A nanobody against Sigma 54 modulation protein / S30EA ribosomal protein

The starting design is a nanobody that lies across the target's strands, touching them with its three CDR loops and part of its framework. Every structure and binding effect here comes from computation, not measurement.

Target: MRLEMHGLKYELDDPLKDHIERRLRSALGRLEGRIDRVTVTLTDVNGPRGGPDKRCRIAVSLAPRGGVIVTGVGSDPFALVSRAASRAGRATRRALDRRRRTSARTVCLS

Starting design: QLQLVESGGGLVQPGGSLRLSCEASGFTSGIYENGWYRQAPGKQRELVAFISSDGYTYYADSVKGRFTISRDNAKNTVYLQMNSLRPEDTAIYYCATLLIRSVYYYYGKYYWGKGTPVTVSS

The two are predicted to dock like this:
């Protein structure tokens, strides 16, 4: 699983990077054969003077195509990442389950 | 080319309600998130509410309990129901759509409407 992390006008320190990796591997690790890339982006919601809230966006690229995106907001970046990673795992499983149901129907028709 | 058109703004008394609409056209393949931003004179634009592709909603603390974002995918329209309006809600309200065509597009591309003014005044 290729994991990219970006702070958009927001510094990612080593403890937060380690946390991001742990949480995403926990949420997506058993789906890793179906995932090309995961991109995590953190930024301040309204810029550096717009308050304490951060936005975390997690984009999951699926093989051979498609993906899911989840976005969360919170003031504690560690808790924010944990919640967003859990949502990304659930959204990814739902997306893959829909493909299985579609593929099963197609096979039955042929 | 994604195009967004806001409507529903206007002049309203404190305590009143307005419903903003954002109709989208020119859809392409991708994953969409929808949001509402506002900008008062002399202030930075701020996020008011958004709804993610999987239905998660966010509201700024200043509007929680008063505003509701919703989406009608059949009509390609996003709504902002604004209740218990206050003078500090006076701003130009912008519909925004984030389109993700590739997960390599990590800071996203936003498309913006031209804005609809809301004035809350006696």

Numbering runs sequentially along each chain. In CDR1, binder E33 forms a salt bridge with target R57, and in CDR2, binder D54 forms another with target R87. CDR3 rests on target H6, L8, T39, S61 and I69.

Problem: D54 pairs with target R87 and touches V70, while binder Y58 rests on target V73. What does D54N+Y58H do?

Solution: Computed binding goes down, and no reliable pose emerges. Losing the charge opposite R87 may contribute.

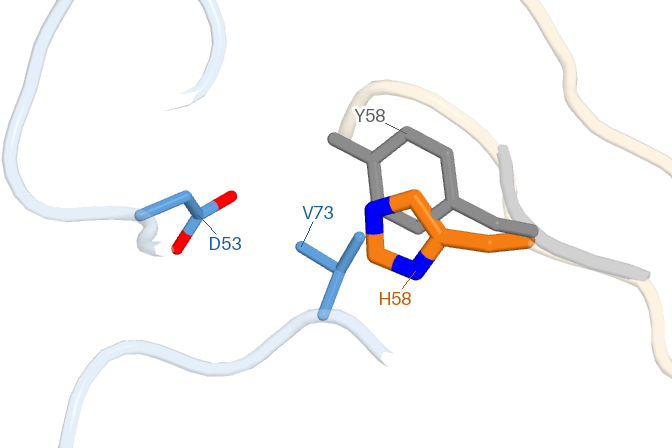
Y58H overlaid on the earlier pose near target D53 and V73, with the old side chain gray, the new orange and target residues blue. Only one of the repeated predictions is pictured each time, with dashes for its possible hydrogen bonds; the text goes by what most predictions agree on, which may be fewer bonds.

Problem: E33 bonds to target R57 and T71, while Y104 in CDR3 grazes target R37. How does E33D+Y104R fare?

Solution: It is inferior by the score, with an uncertain placement. Aspartate may be too short to reach both partners well.

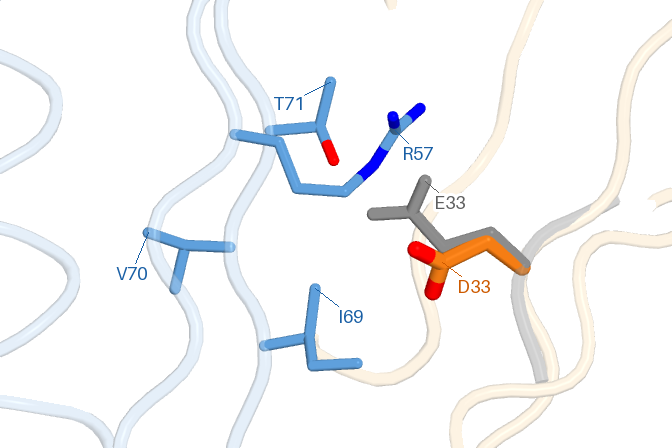
E33D overlaid on the earlier pose near target R57 and T71.

Problem: Y104 skims target R37, and binder Y106 lies against target H6 and T39. What about Y104F+Y106P?

Solution: Computed binding goes up, making this the running best. F104 meets target S61, and P106 sits on target T39 and A59. Proline may stiffen CDR3 usefully, though either mutation could be responsible.

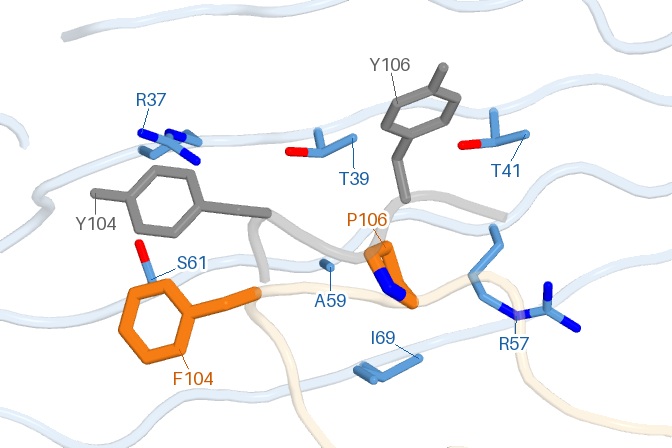
Y104F+Y106P with target T39, A59 and S61.

Problem: In CDR2, S52 hydrogen-bonds to target R87, while Y56 touches target G72 and R87 and bonds to the V73 backbone. What follows from S52Q+Y56M?

Solution: The pair is predicted to be very damaging, leaving no dependable pose. Methionine lacks the ring and hydroxyl that probably suit this patch.

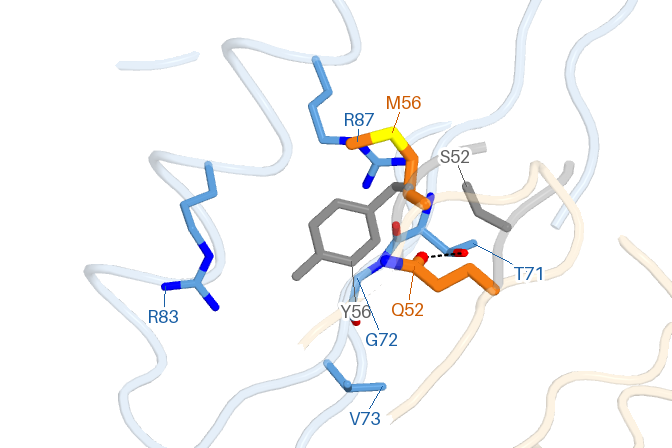
S52Q+Y56M with target G72, V73 and R87.

Problem: F50 covers target T71 and V73, and D54 pairs with target R87. How does F50Y+D54Q compare?

Solution: Computed binding goes down sharply, and the placement is unresolved. A buried hydroxyl, a lost charge or both could be the cause.

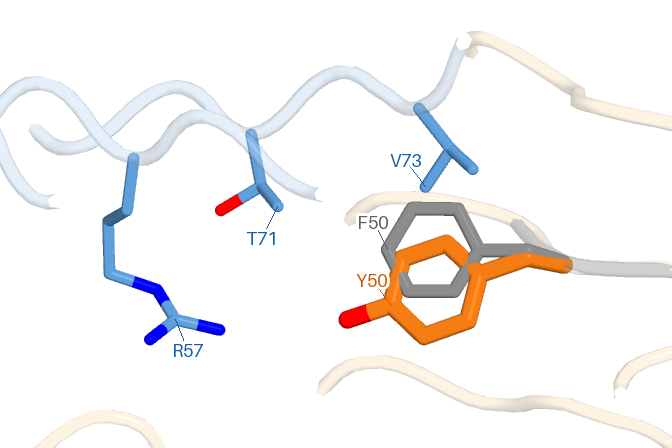
F50Y overlaid on the earlier pose near target T71 and V73.

Problem: Y58 bonds to target D53 and touches V73, while P106 meets target T39 and A59. What happens with Y58I+P106Y?

Solution: The mutant is far inferior by the score and cannot be placed reliably. Isoleucine cannot make the hydrogen bond, and the loop may loosen without proline.

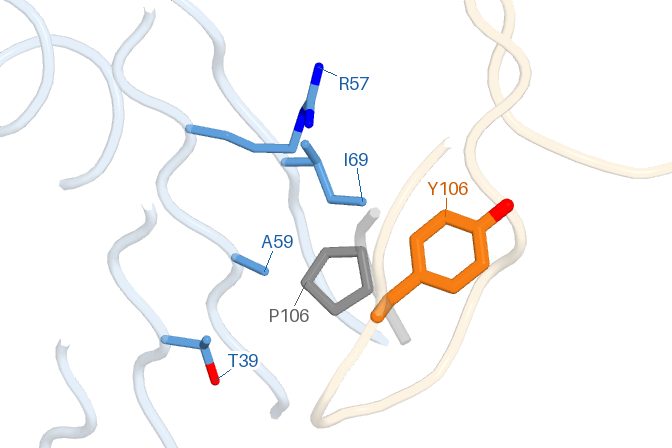
P106Y overlaid on the earlier pose near target T39 and A59.

Problem: E33 engages target R57 and T71, and Y107 in CDR3 leans on target L8 and T41. What does E33D+Y107F bring?

Solution: It is predicted to be very harmful, with no clear pose. A second loss involving D33 suggests that length matters, though neither mutant isolates it.

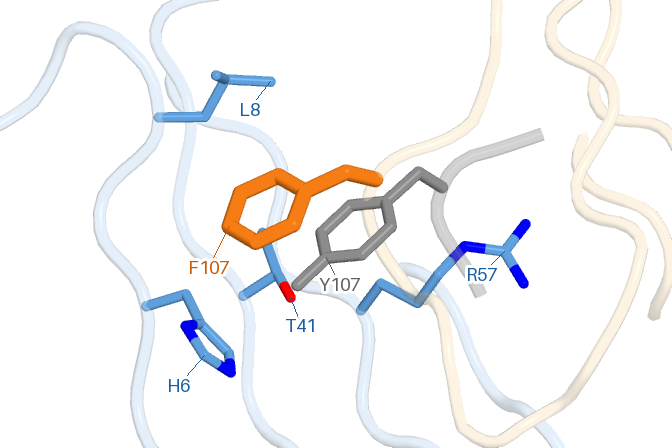
Y107F with target L8 and T41.

Problem: F104 touches target S61, and Y110 in CDR3 hydrogen-bonds to target R55. Where does F104A+Y110E land?

Solution: Computed binding goes down steeply, and the pose is in doubt. Alanine may leave too little to pack against S61.

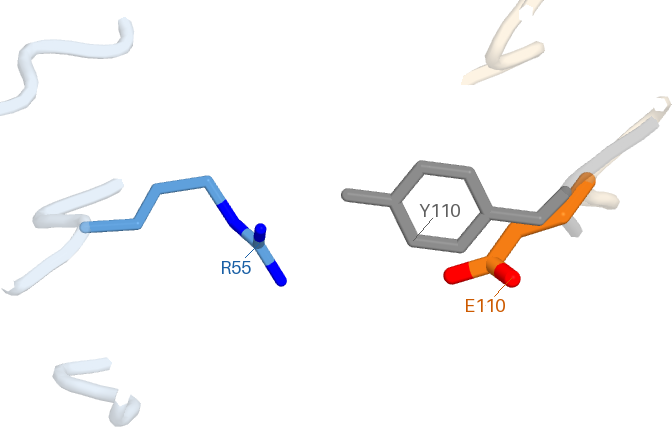
Y110E overlaid on the earlier pose near target R55.

Problem: Starting from those same contacts with target S61 and R55, what about F104Y+Y110E?

Solution: This pair is predicted to be advantageous and is carried forward. Y104 stays on target S61, while E110 only brushes target R55. The previous mutant differs only at 104, so tyrosine is clearly preferred to alanine, probably for its ring.

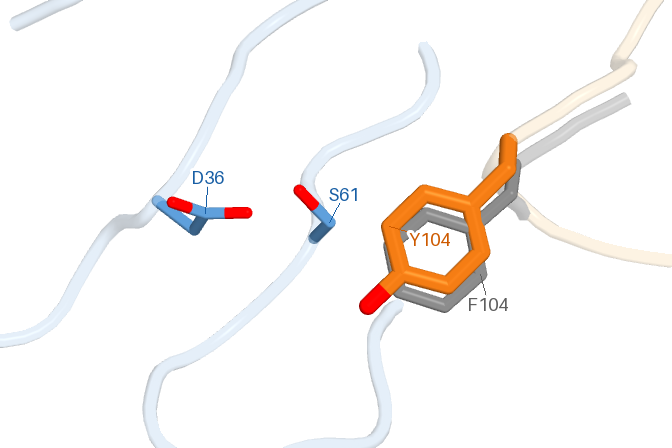
F104Y with target D36 and S61.

Problem: In CDR3, L98 lies against target R55, and Y107 now touches and hydrogen-bonds to target H6. What comes of L98E+Y107T?

Solution: The change is predicted to be helpful and gives a new running best. E98 forms salt bridges with target R55 and R57, while T107 has no lasting contact. Pairing with the arginines probably outweighs the loss at H6.

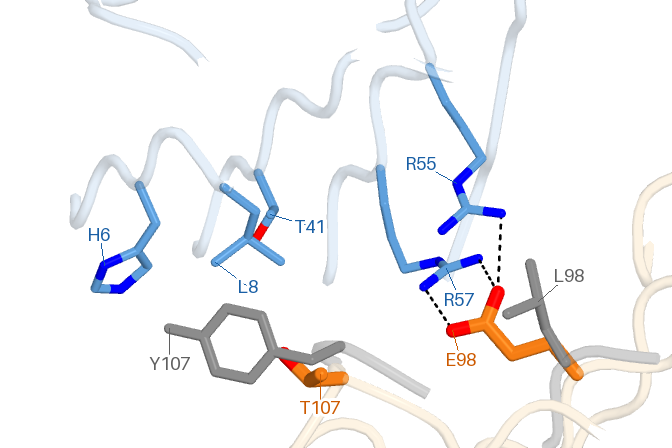
L98E+Y107T with target H6, R55 and R57.

Problem: E98 bridges target R55 and R57, and S102 in CDR3 grazes target I69. How does E98R+S102A do?

Solution: It is far inferior by the score, with no trustworthy pose. The target's arginines likely repel the new one.

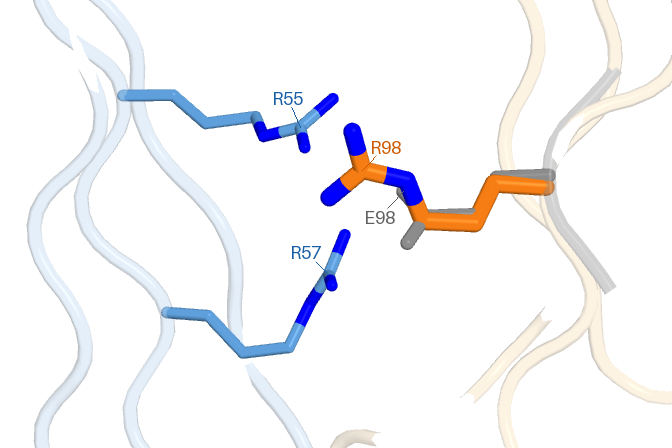
E98R overlaid on the earlier pose near target R55 and R57.

Problem: E33 holds target R57 and T71, and E98 holds target R55 and R57. What is the effect of E33D+E98L?

Solution: Computed binding goes down heavily. D33 keeps target T71, L98 rests on target R57, and binder Y58 gains contact with target G74. Both mutated positions lose their salt bridges, which likely explains the fall.

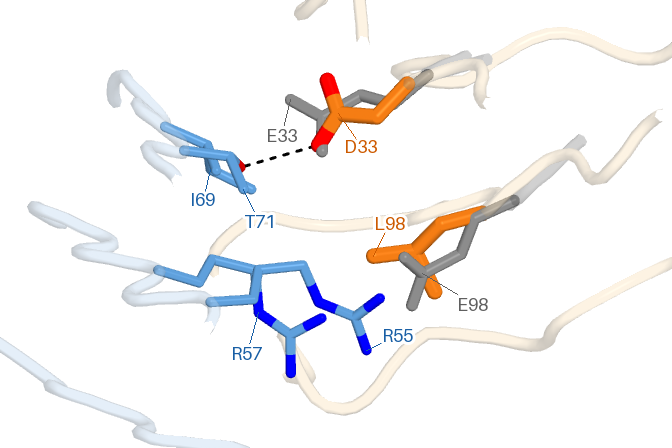
E33D+E98L with target R55, R57 and T71.

Problem: Y104 touches target S61 and bonds to the G66 backbone. P106 sits on target T39 and A59, its backbone bonding to target R57. What about Y104N+P106T?

Solution: The mutant is predicted to be harmful. T106 keeps those contacts and adds a hydrogen bond to target T41, but N104 only skims target R37 and S61. Elsewhere contacts are traded, with binder L47 losing target N46 and V73 and binder R45 gaining target G47. The lost ring may cost more than the new bonds repay.

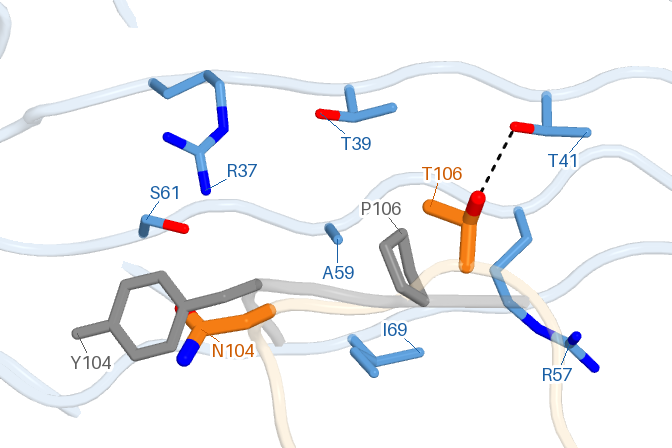
Y104N+P106T with target T39, T41, A59 and S61.

Problem: E33 bonds to target R57 and T71, and V103 in CDR3 nestles among target S61, G67 and I69. What does E33H+V103I do?

Solution: It is predicted to be severely damaging. The nanobody sits differently, with H33 meeting target D76 and F78 and I103 finding no steady partner. Losing the acid may release the original pose.

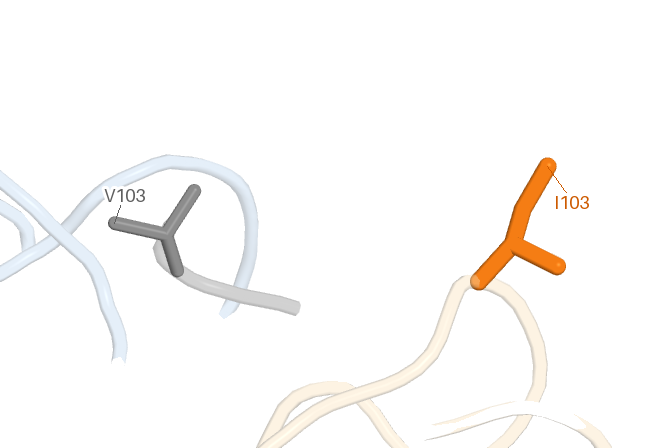
V103I with the old binder overlaid on the new pose and no target residue near enough to draw.

Problem: E33 pairs with target R57, while E110 hardly reaches target R55. How does E33Q+E110Y compare?

Solution: Computed binding goes down a long way, and no pose is convincing. Glutamine keeps glutamate's length, so the missing charge may matter, although position 110 could share the blame.

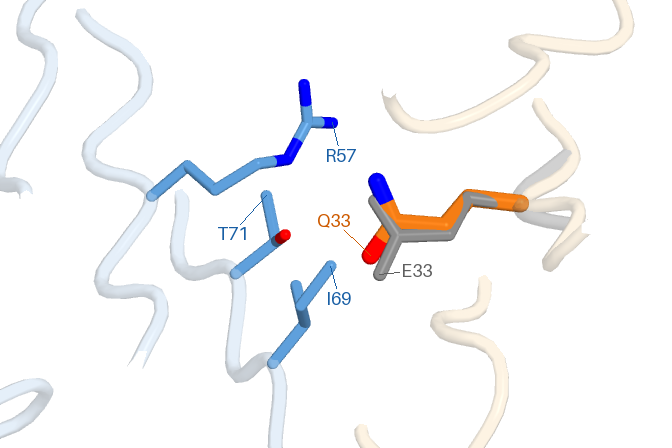
E33Q overlaid on the earlier pose near target R57 and T71.

Problem: E98 pairs with target R55 and R57, and P106 contacts target T39, A59 and R57. What follows from E98D+P106D?

Solution: The result is far inferior by the score. D98 keeps both salt bridges, but D106 loses steady contact. This points toward position 106, where a charge probably suits the small, uncharged T39 and A59 poorly.

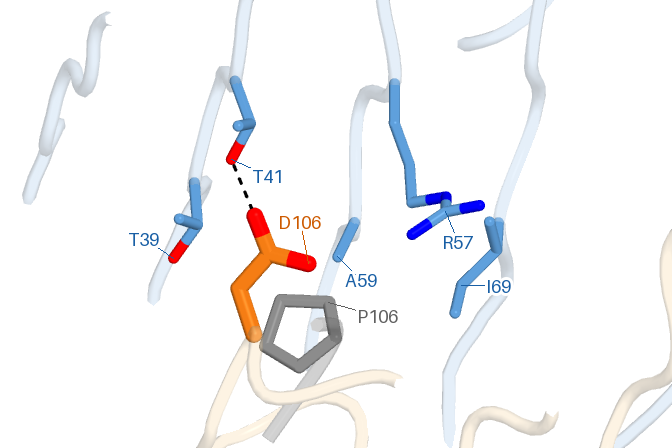
P106D with target T39, R57 and A59.

Problem: D54 pairs with target R87, and Y104 meets target S61 and G66. How does D54W+Y104G fare?

Solution: It is predicted to be highly damaging, and the placement is uncertain. Removing the acid and the ring plausibly weakens two separate patches.

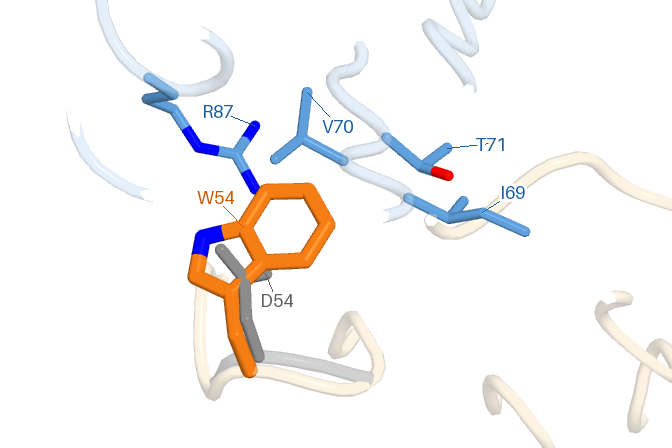
D54W overlaid on the earlier pose near target V70 and R87.

The best design overall is the start with L98E+Y106P+Y107T+Y110E, position 104 having returned to tyrosine. Its computed binding is far better than the start's, and its interface is modelled with confidence.

Final design: QLQLVESGGGLVQPGGSLRLSCEASGFTSGIYENGWYRQAPGKQRELVAFISSDGYTYYADSVKGRFTISRDNAKNTVYLQMNSLRPEDTAIYYCATELIRSVYYPTGKEYWGKGTPVTVSS

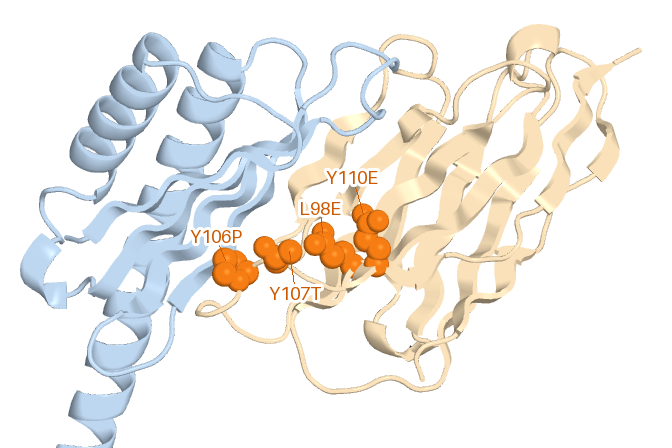
The final complex, with the target pale blue, the binder pale orange and side chains that differ from the start as orange spheres.

The predictions favor acids facing this target's arginines: binder E33 at R57, E98 at R55 and R57, and D54 at R87. They favor aromatic binder residues F50, Y56 and Y58 along target T71 to V73, and aliphatic I31, I100 and V103 around target I69. In CDR3 they prefer a ring at 104 against target S61 and a compact proline at 106 over target T39 and A59.

Because mutations came in pairs, most preferences at single positions are inferences. With that caution, the predictions argue against shortening or neutralizing binder E33, removing the acid at 54 or 98, replacing the CDR2 aromatics, stripping the ring from 104, or putting aspartate at 106.